# Nanobody design against urease subunit gamma

Target, urease subunit gamma: MRLTPSDQEKLLLSVAGMVARDRLARGVRLNHPEAVALLATWVLERARDGDASVEQLMDDGRRVLTREQLMDGIPELLDEVQVEATFPDGRKLVTLHHPVA

Starting nanobody, numbered sequentially along the chain: QVQLVESGGGLVQAGGSLRLSCAASGFTVSSEAMAWYRQAPGKEREWVAAINQILSETKYADSVKGRFTISRDNAKNTVYLQMNSLKPEDTAVYYCYVLVYENYWGQGTQVTVSA

Predicted complex (target, then binder):
Amino acid sequence: MRLTPSDQEKLLLSVAGMVARDRLARGVRLNHPEAVALLATWVLERARDGDASVEQLMDDGRRVLTREQLMDGIPELLDEVQVEATFPDGRKLVTLHHPVA
Amino acid sequence: QVQLVESGGGLVQAGGSLRLSCAASGFTVSSEAMAWYRQAPGKEREWVAAINQILSETKYADSVKGRFTISRDNAKNTVYLQMNSLKPEDTAVYYCYVLVYENYWGQGTQVTVSA
Repeated sequence: MRLTPSDQEKLLLSVAGMVARDRLARGVRLNHPEAVALLATWVLERARDGDASVEQLMDDGRRVLTREQLMDGIPELLDEVQVEATFPDGRKLVTLHHPVA
Repeated sequence: QVQLVESGGGLVQAGGSLRLSCAASGFTVSSEAMAWYRQAPGKEREWVAAINQILSETKYADSVKGRFTISRDNAKNTVYLQMNSLKPEDTAVYYCYVLVYENYWGQGTQVTVSA
């Protein structure tokens, strides 16, 4: 079975997010792509749940990952993470600014 | 609200067994990767065991492999840590962990293994 490029990207992101959460639960510090995937999928899940605004997700996103959960240097590489997510009332851009302090 | 409540800790002689429970509310344990950590006095908190949402795969720290087993009961929304062949170095406060909307830790349950 062949997927469209868009379907392939969504599948890859979903799998990467699941892997990142599994590694995090096992106490493995995340690299850059794993951290991005975790944050992006977190936004997507929260948007689909529909109980938070864009502004709330931008604020909450700063409490998802800690420095100790990431490999050295990764917090500084996570300057911004942008995700277009589907909310109950439409598609919106969520930008996490400096999601790790 | 997400909550994790650990229980089952206590005092046990070396070679003995305990089963810890982590009762969860506010989310479904089968949908999340969950873990046990422990912290001995004066030490950093360390990972012990995890069970993931992907086919319920389990992983263990080398120090506990073959002695500890993590499992879950979805009907009770509870995660367990069966600890066998306990050693004095297993003495610690044991914490249940999950990441849902943010990081959640239980209050911890004390395990003390006497020689």

Binding was never measured; all structures and outcomes here are computed predictions.

Trial 1. Y97->R replaced a CDR3 tyrosine that lay against target A25 and hydrogen-bonded to target Q69. Scored against the starting design, the variant was predicted to bind far worse. The model found no reliable way to dock it, perhaps because a flexible, charged chain was a poor substitute for a flat ring against alanine.

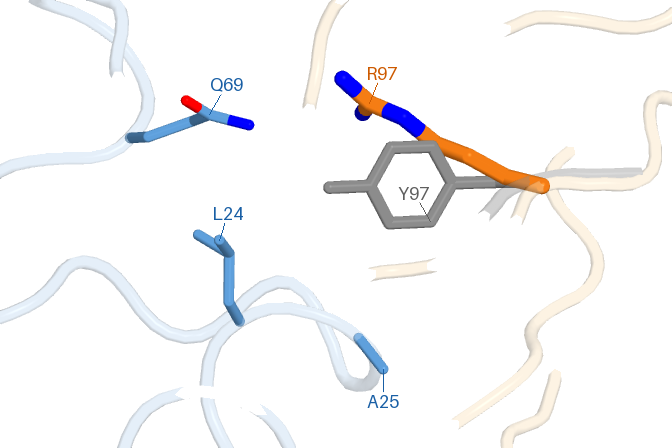
Y97->R near target L24, A25 and Q69, with the old side chain gray, the new one orange and target residues blue. Throughout, dashed lines are the polar contacts of just the one model drawn; some don't hold up in repeat predictions, and the text doesn't count them.

Trial 2. L99->Y changed a CDR3 leucine that touched target L38 and V64 and made a backbone hydrogen bond to target R21. Predicted binding worsened sharply. No dependable complex emerged; the larger ring may have overfilled this nonpolar patch.

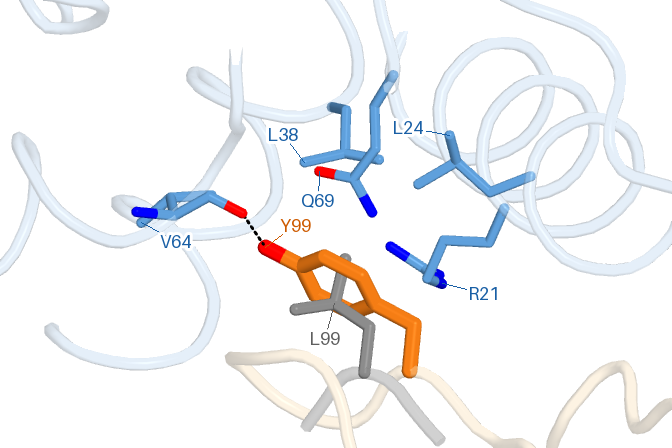
L99->Y among target R21, L38 and V64.

Trial 3. A50->Y + L99->N + V100->S changed the same leucine, a CDR2 alanine resting on target A25 and R26, and a CDR3 valine that grazed target R21 and W42. Computed affinity turned out much lower, with no trustworthy placement. Crowding at 50 and polarity at 99 were both plausible causes, but neither was isolated.

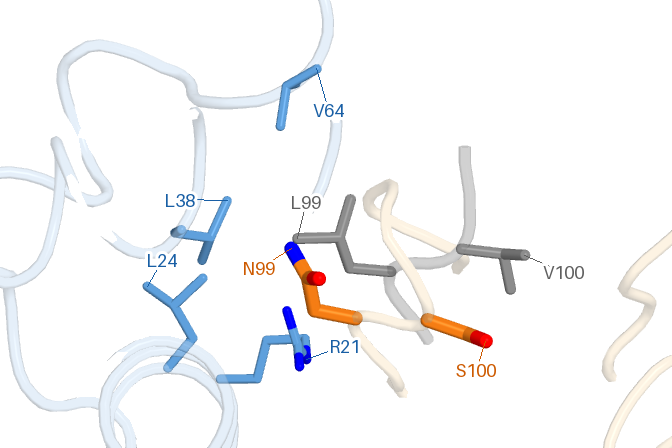
L99->N + V100->S near target R21, L38 and V64.

Trial 4. K59->R + L99->S + N103->T again involved L99, along with a CDR2 lysine lying against target R26 and a CDR3 asparagine hydrogen-bonded to target Q69 and the V64 backbone. When these were applied, modelled binding went far down, and the binder's position became uncertain. Serine offered little nonpolar surface and threonine had less reach than asparagine, though any of the three could have been responsible.

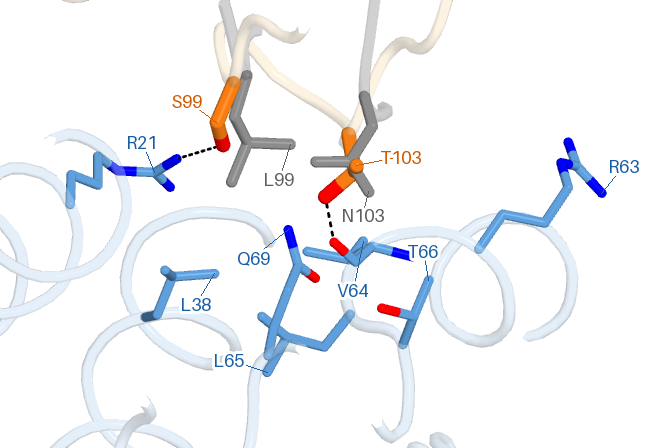
L99->S + N103->T near target L38, V64 and Q69.

Trial 5. E32->P replaced a CDR1 glutamate that only brushed target R21. Against the starting design, its predicted binding was judged better, and it became the best design so far. Proline made no lasting contact, but binder Q53 now touched target M18, and binder K59 formed a salt bridge with target D22 while nearing the like charge of target R26. Proline restricts the backbone, so it may have helped indirectly by positioning the loops.

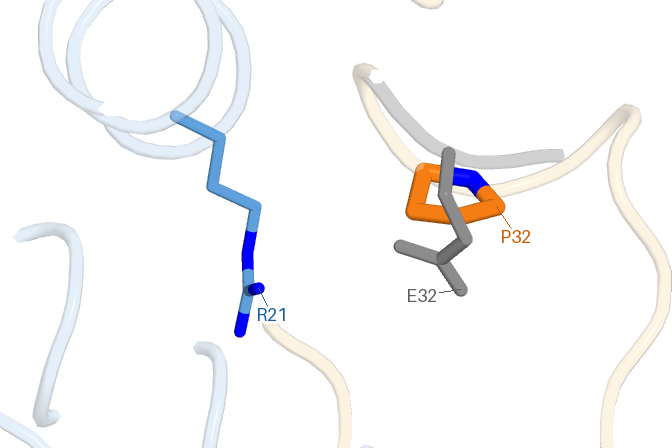
E32->P beside target R21.

Trial 6. I54->L swapped a CDR2 isoleucine, seated on helical target residues M18 and V19, for its isomer. Binding was predicted to worsen, so I54 stayed. Leucine reached M18 but not V19. Binder W47 and A50 gained contacts with target A25, while binder N52 and K59 lost their polar bonds to target D22 and binder L99 left target L24. The shifted branch point probably altered how the loop sat on the helix.

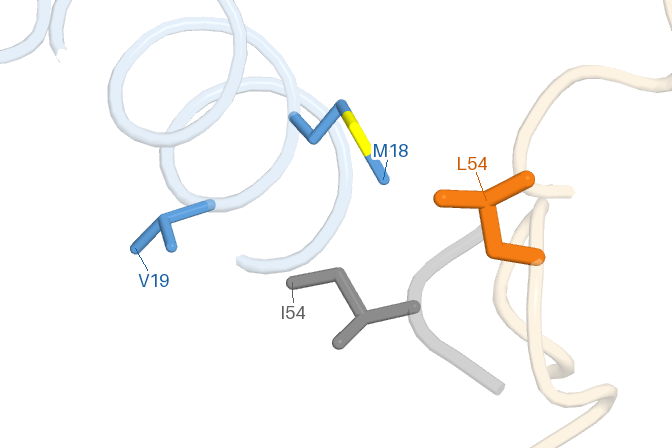
I54->L beside target M18 and V19.

Trial 7. Y101->K replaced a CDR3 tyrosine that leaned on target R46 and bonded through its backbone to target W42. Predicted affinity came out much lower, and no credible docking was found. In this design, trading the ring for a positive charge beside arginine may have cost more than it returned.

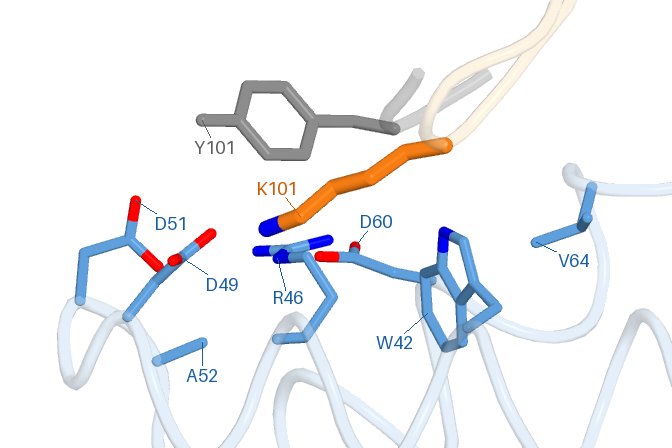
Y101->K near target W42, R46, D49 and D51.

Trial 8. L99->K altered the leucine, which now touched target L24 as well as L38 and V64 and kept its backbone bond to target R21. With lysine there, expected binding fell steeply. The model could not settle on a complex, consistent with the cost of putting a charge among nonpolar side chains.

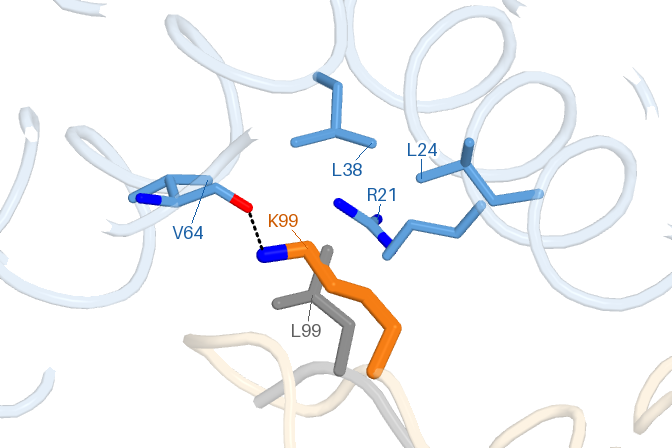
L99->K among target R21, L24, L38 and V64.

Trial 9. Q53->Y replaced the CDR2 glutamine touching target M18. Compared with the best design so far, the variant was predicted to bind far worse. Its placement was unreliable, possibly because a rigid aromatic ring was too bulky so near the helix.

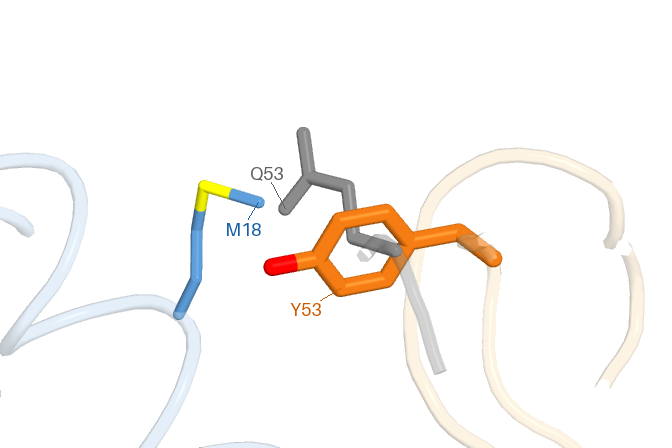
Q53->Y beside target M18.

Trial 10. Y97->M changed the tyrosine lying against target A25. Modelled binding worsened greatly, with no convincing complex. Since uncharged methionine fared like arginine, loss of the tyrosine seemed a likelier explanation than charge alone.

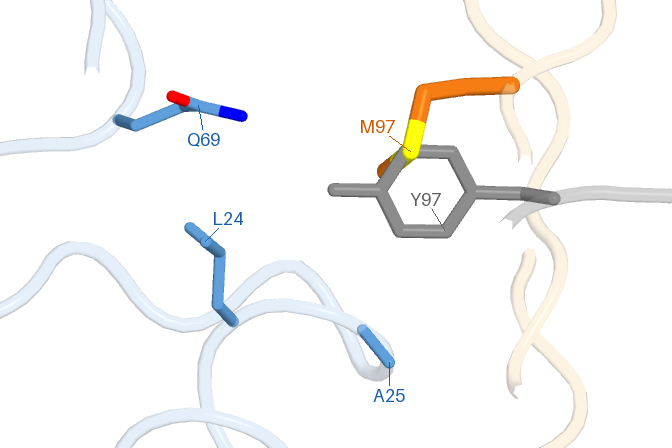
Y97->M near target L24, A25 and Q69.

Trial 11. Q53->A + L55->G + Y101->R changed the glutamine on target M18, a CDR2 leucine with no regular target contact, and the tyrosine at target W42 and R46. Computed affinity proved much lower, and the docking was uncertain. Reduced packing, a more flexible CDR2 or repulsion from R46 could each have contributed.

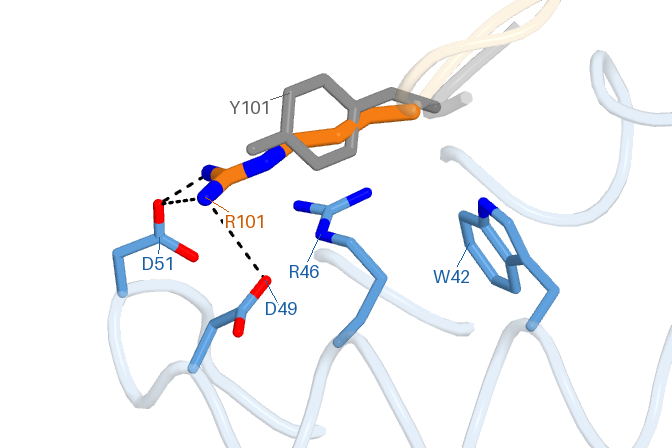
Y101->R near target W42, R46 and D51.

Trial 12. Y97->M + Y101->L + E102->L replaced both of those CDR3 tyrosines and a neighboring glutamate that formed a salt bridge with target R63. With all three applied, predicted binding went far down, leaving no dependable structure for the complex. Y97->M had done as much alone, so little could be learned about the leucines.

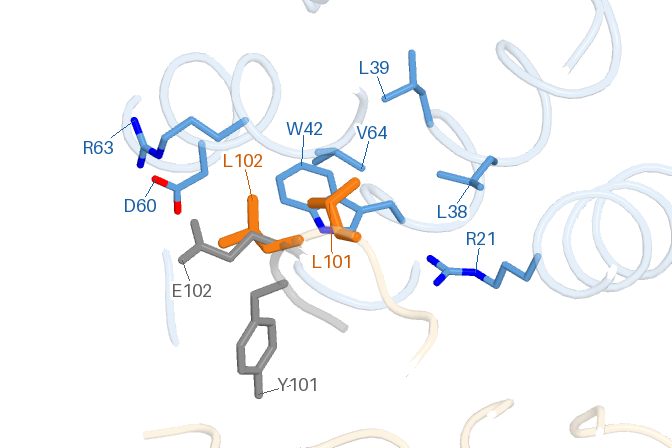
Y101->L + E102->L near target W42, R63 and V64.

Trial 13. N52->E replaced a CDR2 asparagine that touched and hydrogen-bonded to target D22. Scored against the best design so far, its predicted binding was better, and it was carried forward with P32. E52 formed a salt bridge with target R26, although it stayed against the similarly charged D22. The backbones of binder Q53 and I54 now bonded to D22, and binder W47 to the target A25 backbone. Binder A35 and Y37 lost their contacts with A25, and binder K59 its bridge to D22. The new salt bridge and backbone bonds apparently outweighed the repulsion and losses.

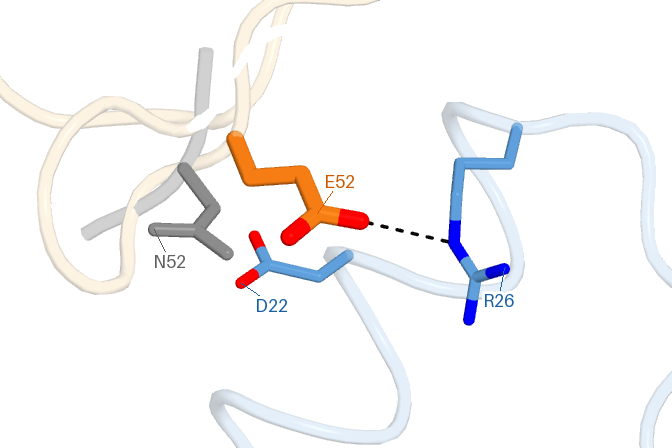
N52->E beside target D22 and R26.

Trial 14. A33->L + L99->V + Y101->I changed a CDR1 alanine in slight contact with target R21, D22 and A25, the leucine at target R21 and L38, and the tyrosine at target W42 and R46. Predicted binding worsened markedly, and no reliable arrangement was found. Leucine may have crowded the helix, or valine fallen short of L38; the effects could not be separated.

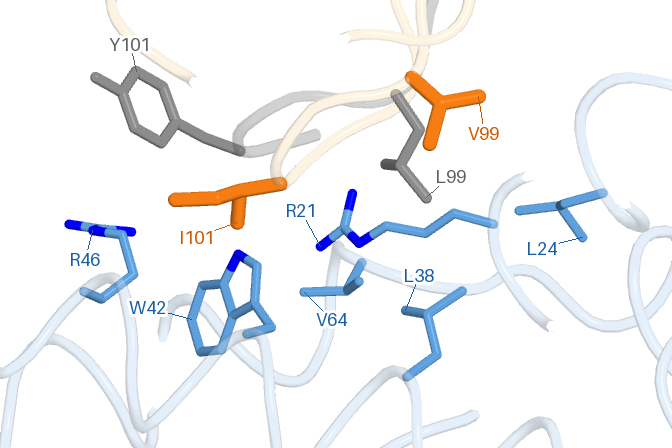
L99->V + Y101->I near target R21, L38, W42 and R46.

Trial 15. E52->R reversed the charge of the glutamate that sat against target D22 and paired with target R26. Expected affinity turned out much lower, with no credible docking. Arginine might have paired with D22, but it gave up the R26 bridge and probably repelled that residue.

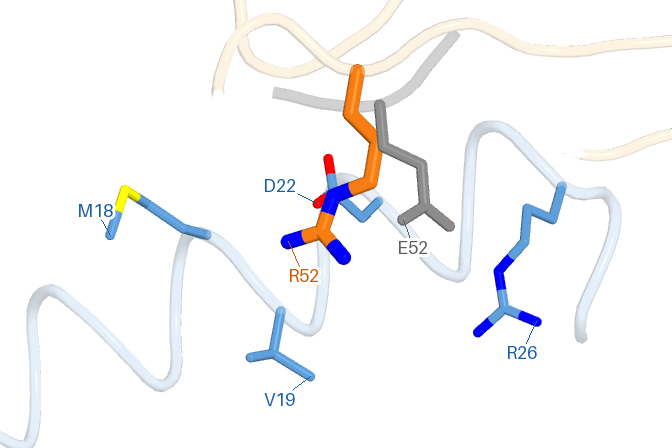
E52->R near target D22 and R26.

Trial 16. P32->E + Q53->I + Y101->K changed three residues: the proline had no lasting contact, the glutamine touched target M18 and bonded through its backbone to target D22, and the tyrosine met target W42 and R46. When these were applied, predicted binding went up, and the variant became the best design so far. E32 again brushed target R21. I53 kept the backbone bond and spread across target M18, R21 and D22. K101 kept the W42 bond and lay along R46, despite their like charges, forming a salt bridge with D51 in a target loop. Binder A35 and L99 regained target A25 and V64, respectively, while binder I54 lost its packing on D22. Broader packing and the new bridge may have helped, but no replacement could be credited alone. Y101->K had scored far worse in trial 7, so its effect seemed to depend on the rest of the binder.

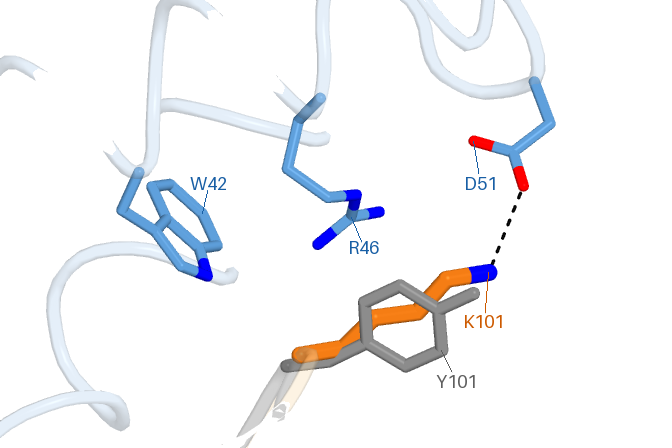
Y101->K near target W42, R46 and D51.

Trial 17. E52->K + I54->F + V100->E replaced the glutamate paired with target R26, the isoleucine on target M18 and V19 with its backbone bond to target D22, and the valine grazing target R21 and W42. The variant's predicted binding was judged far worse than that of the best design so far. It docked differently: K52 paired with target D79, E100 touched target H32, and F54 made no consistent contact. Charge reversal at 52 was a plausible cause, as in trial 15, but was not isolated here.

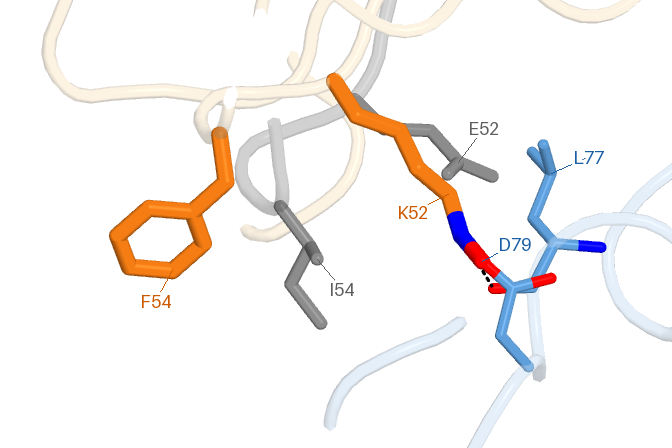
E52->K + I54->F with target L77 and D79.

Trial 18. Y97->S shortened the tyrosine, which in this design hydrogen-bonded to target Q69. Computed binding worsened greatly. Serine made no stable target contact, and three other interactions disappeared: binder Y37 with the target G27 backbone, binder I53 with target M18, and the like-charge approach of binder K59 to target R26. Serine's hydroxyl was probably too far from Q69, and the ring may also have supported the wider interface.

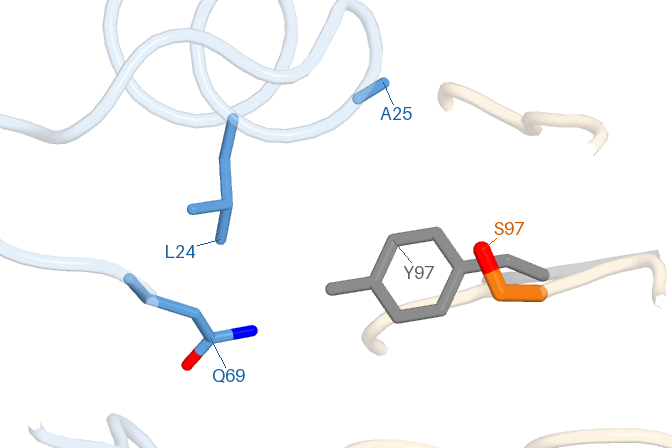
Y97->S near target L24, A25 and Q69.

The best design overall came from trial 16 and carried N52->E + Q53->I + Y101->K, with position 32 back to glutamate. It was predicted to bind far better than the start, with a confidently modelled interface.

Final nanobody: QVQLVESGGGLVQAGGSLRLSCAASGFTVSSEAMAWYRQAPGKEREWVAAIEIILSETKYADSVKGRFTISRDNAKNTVYLQMNSLKPEDTAVYYCYVLVKENYWGQGTQVTVSA

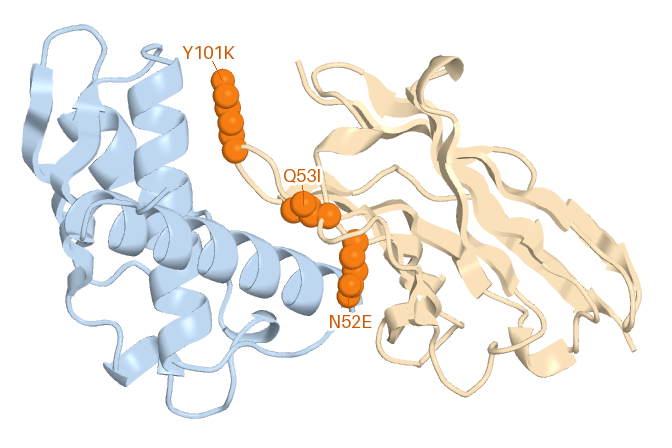
The final complex, with the target pale blue, the binder pale orange and side chains that differ from the start as orange spheres.

Along the target helix from M18 to R26, the predictions favored glutamate at binder position 52 to pair with R26, and isoleucines at 53 and 54 to cover M18 and V19 while their backbones bonded to D22. Binder A35 and A50 and framework residues Y37 and W47 met target A25 to G27, though none was tested alone. In CDR3, the predictions favored tyrosine at 97 to reach target Q69 and leucine at 99 for target L38 and V64; every variant altering either fared far worse. Binder N103 supplied hydrogen bonds to target V64 and Q69. Lysine at 101 reached target D51, but was favored only in a design that also held E32, E52 and I53. The predictions argued against positive charge at 52, tyrosine at 53, leucine at 54, and bulkier or charged side chains at 99.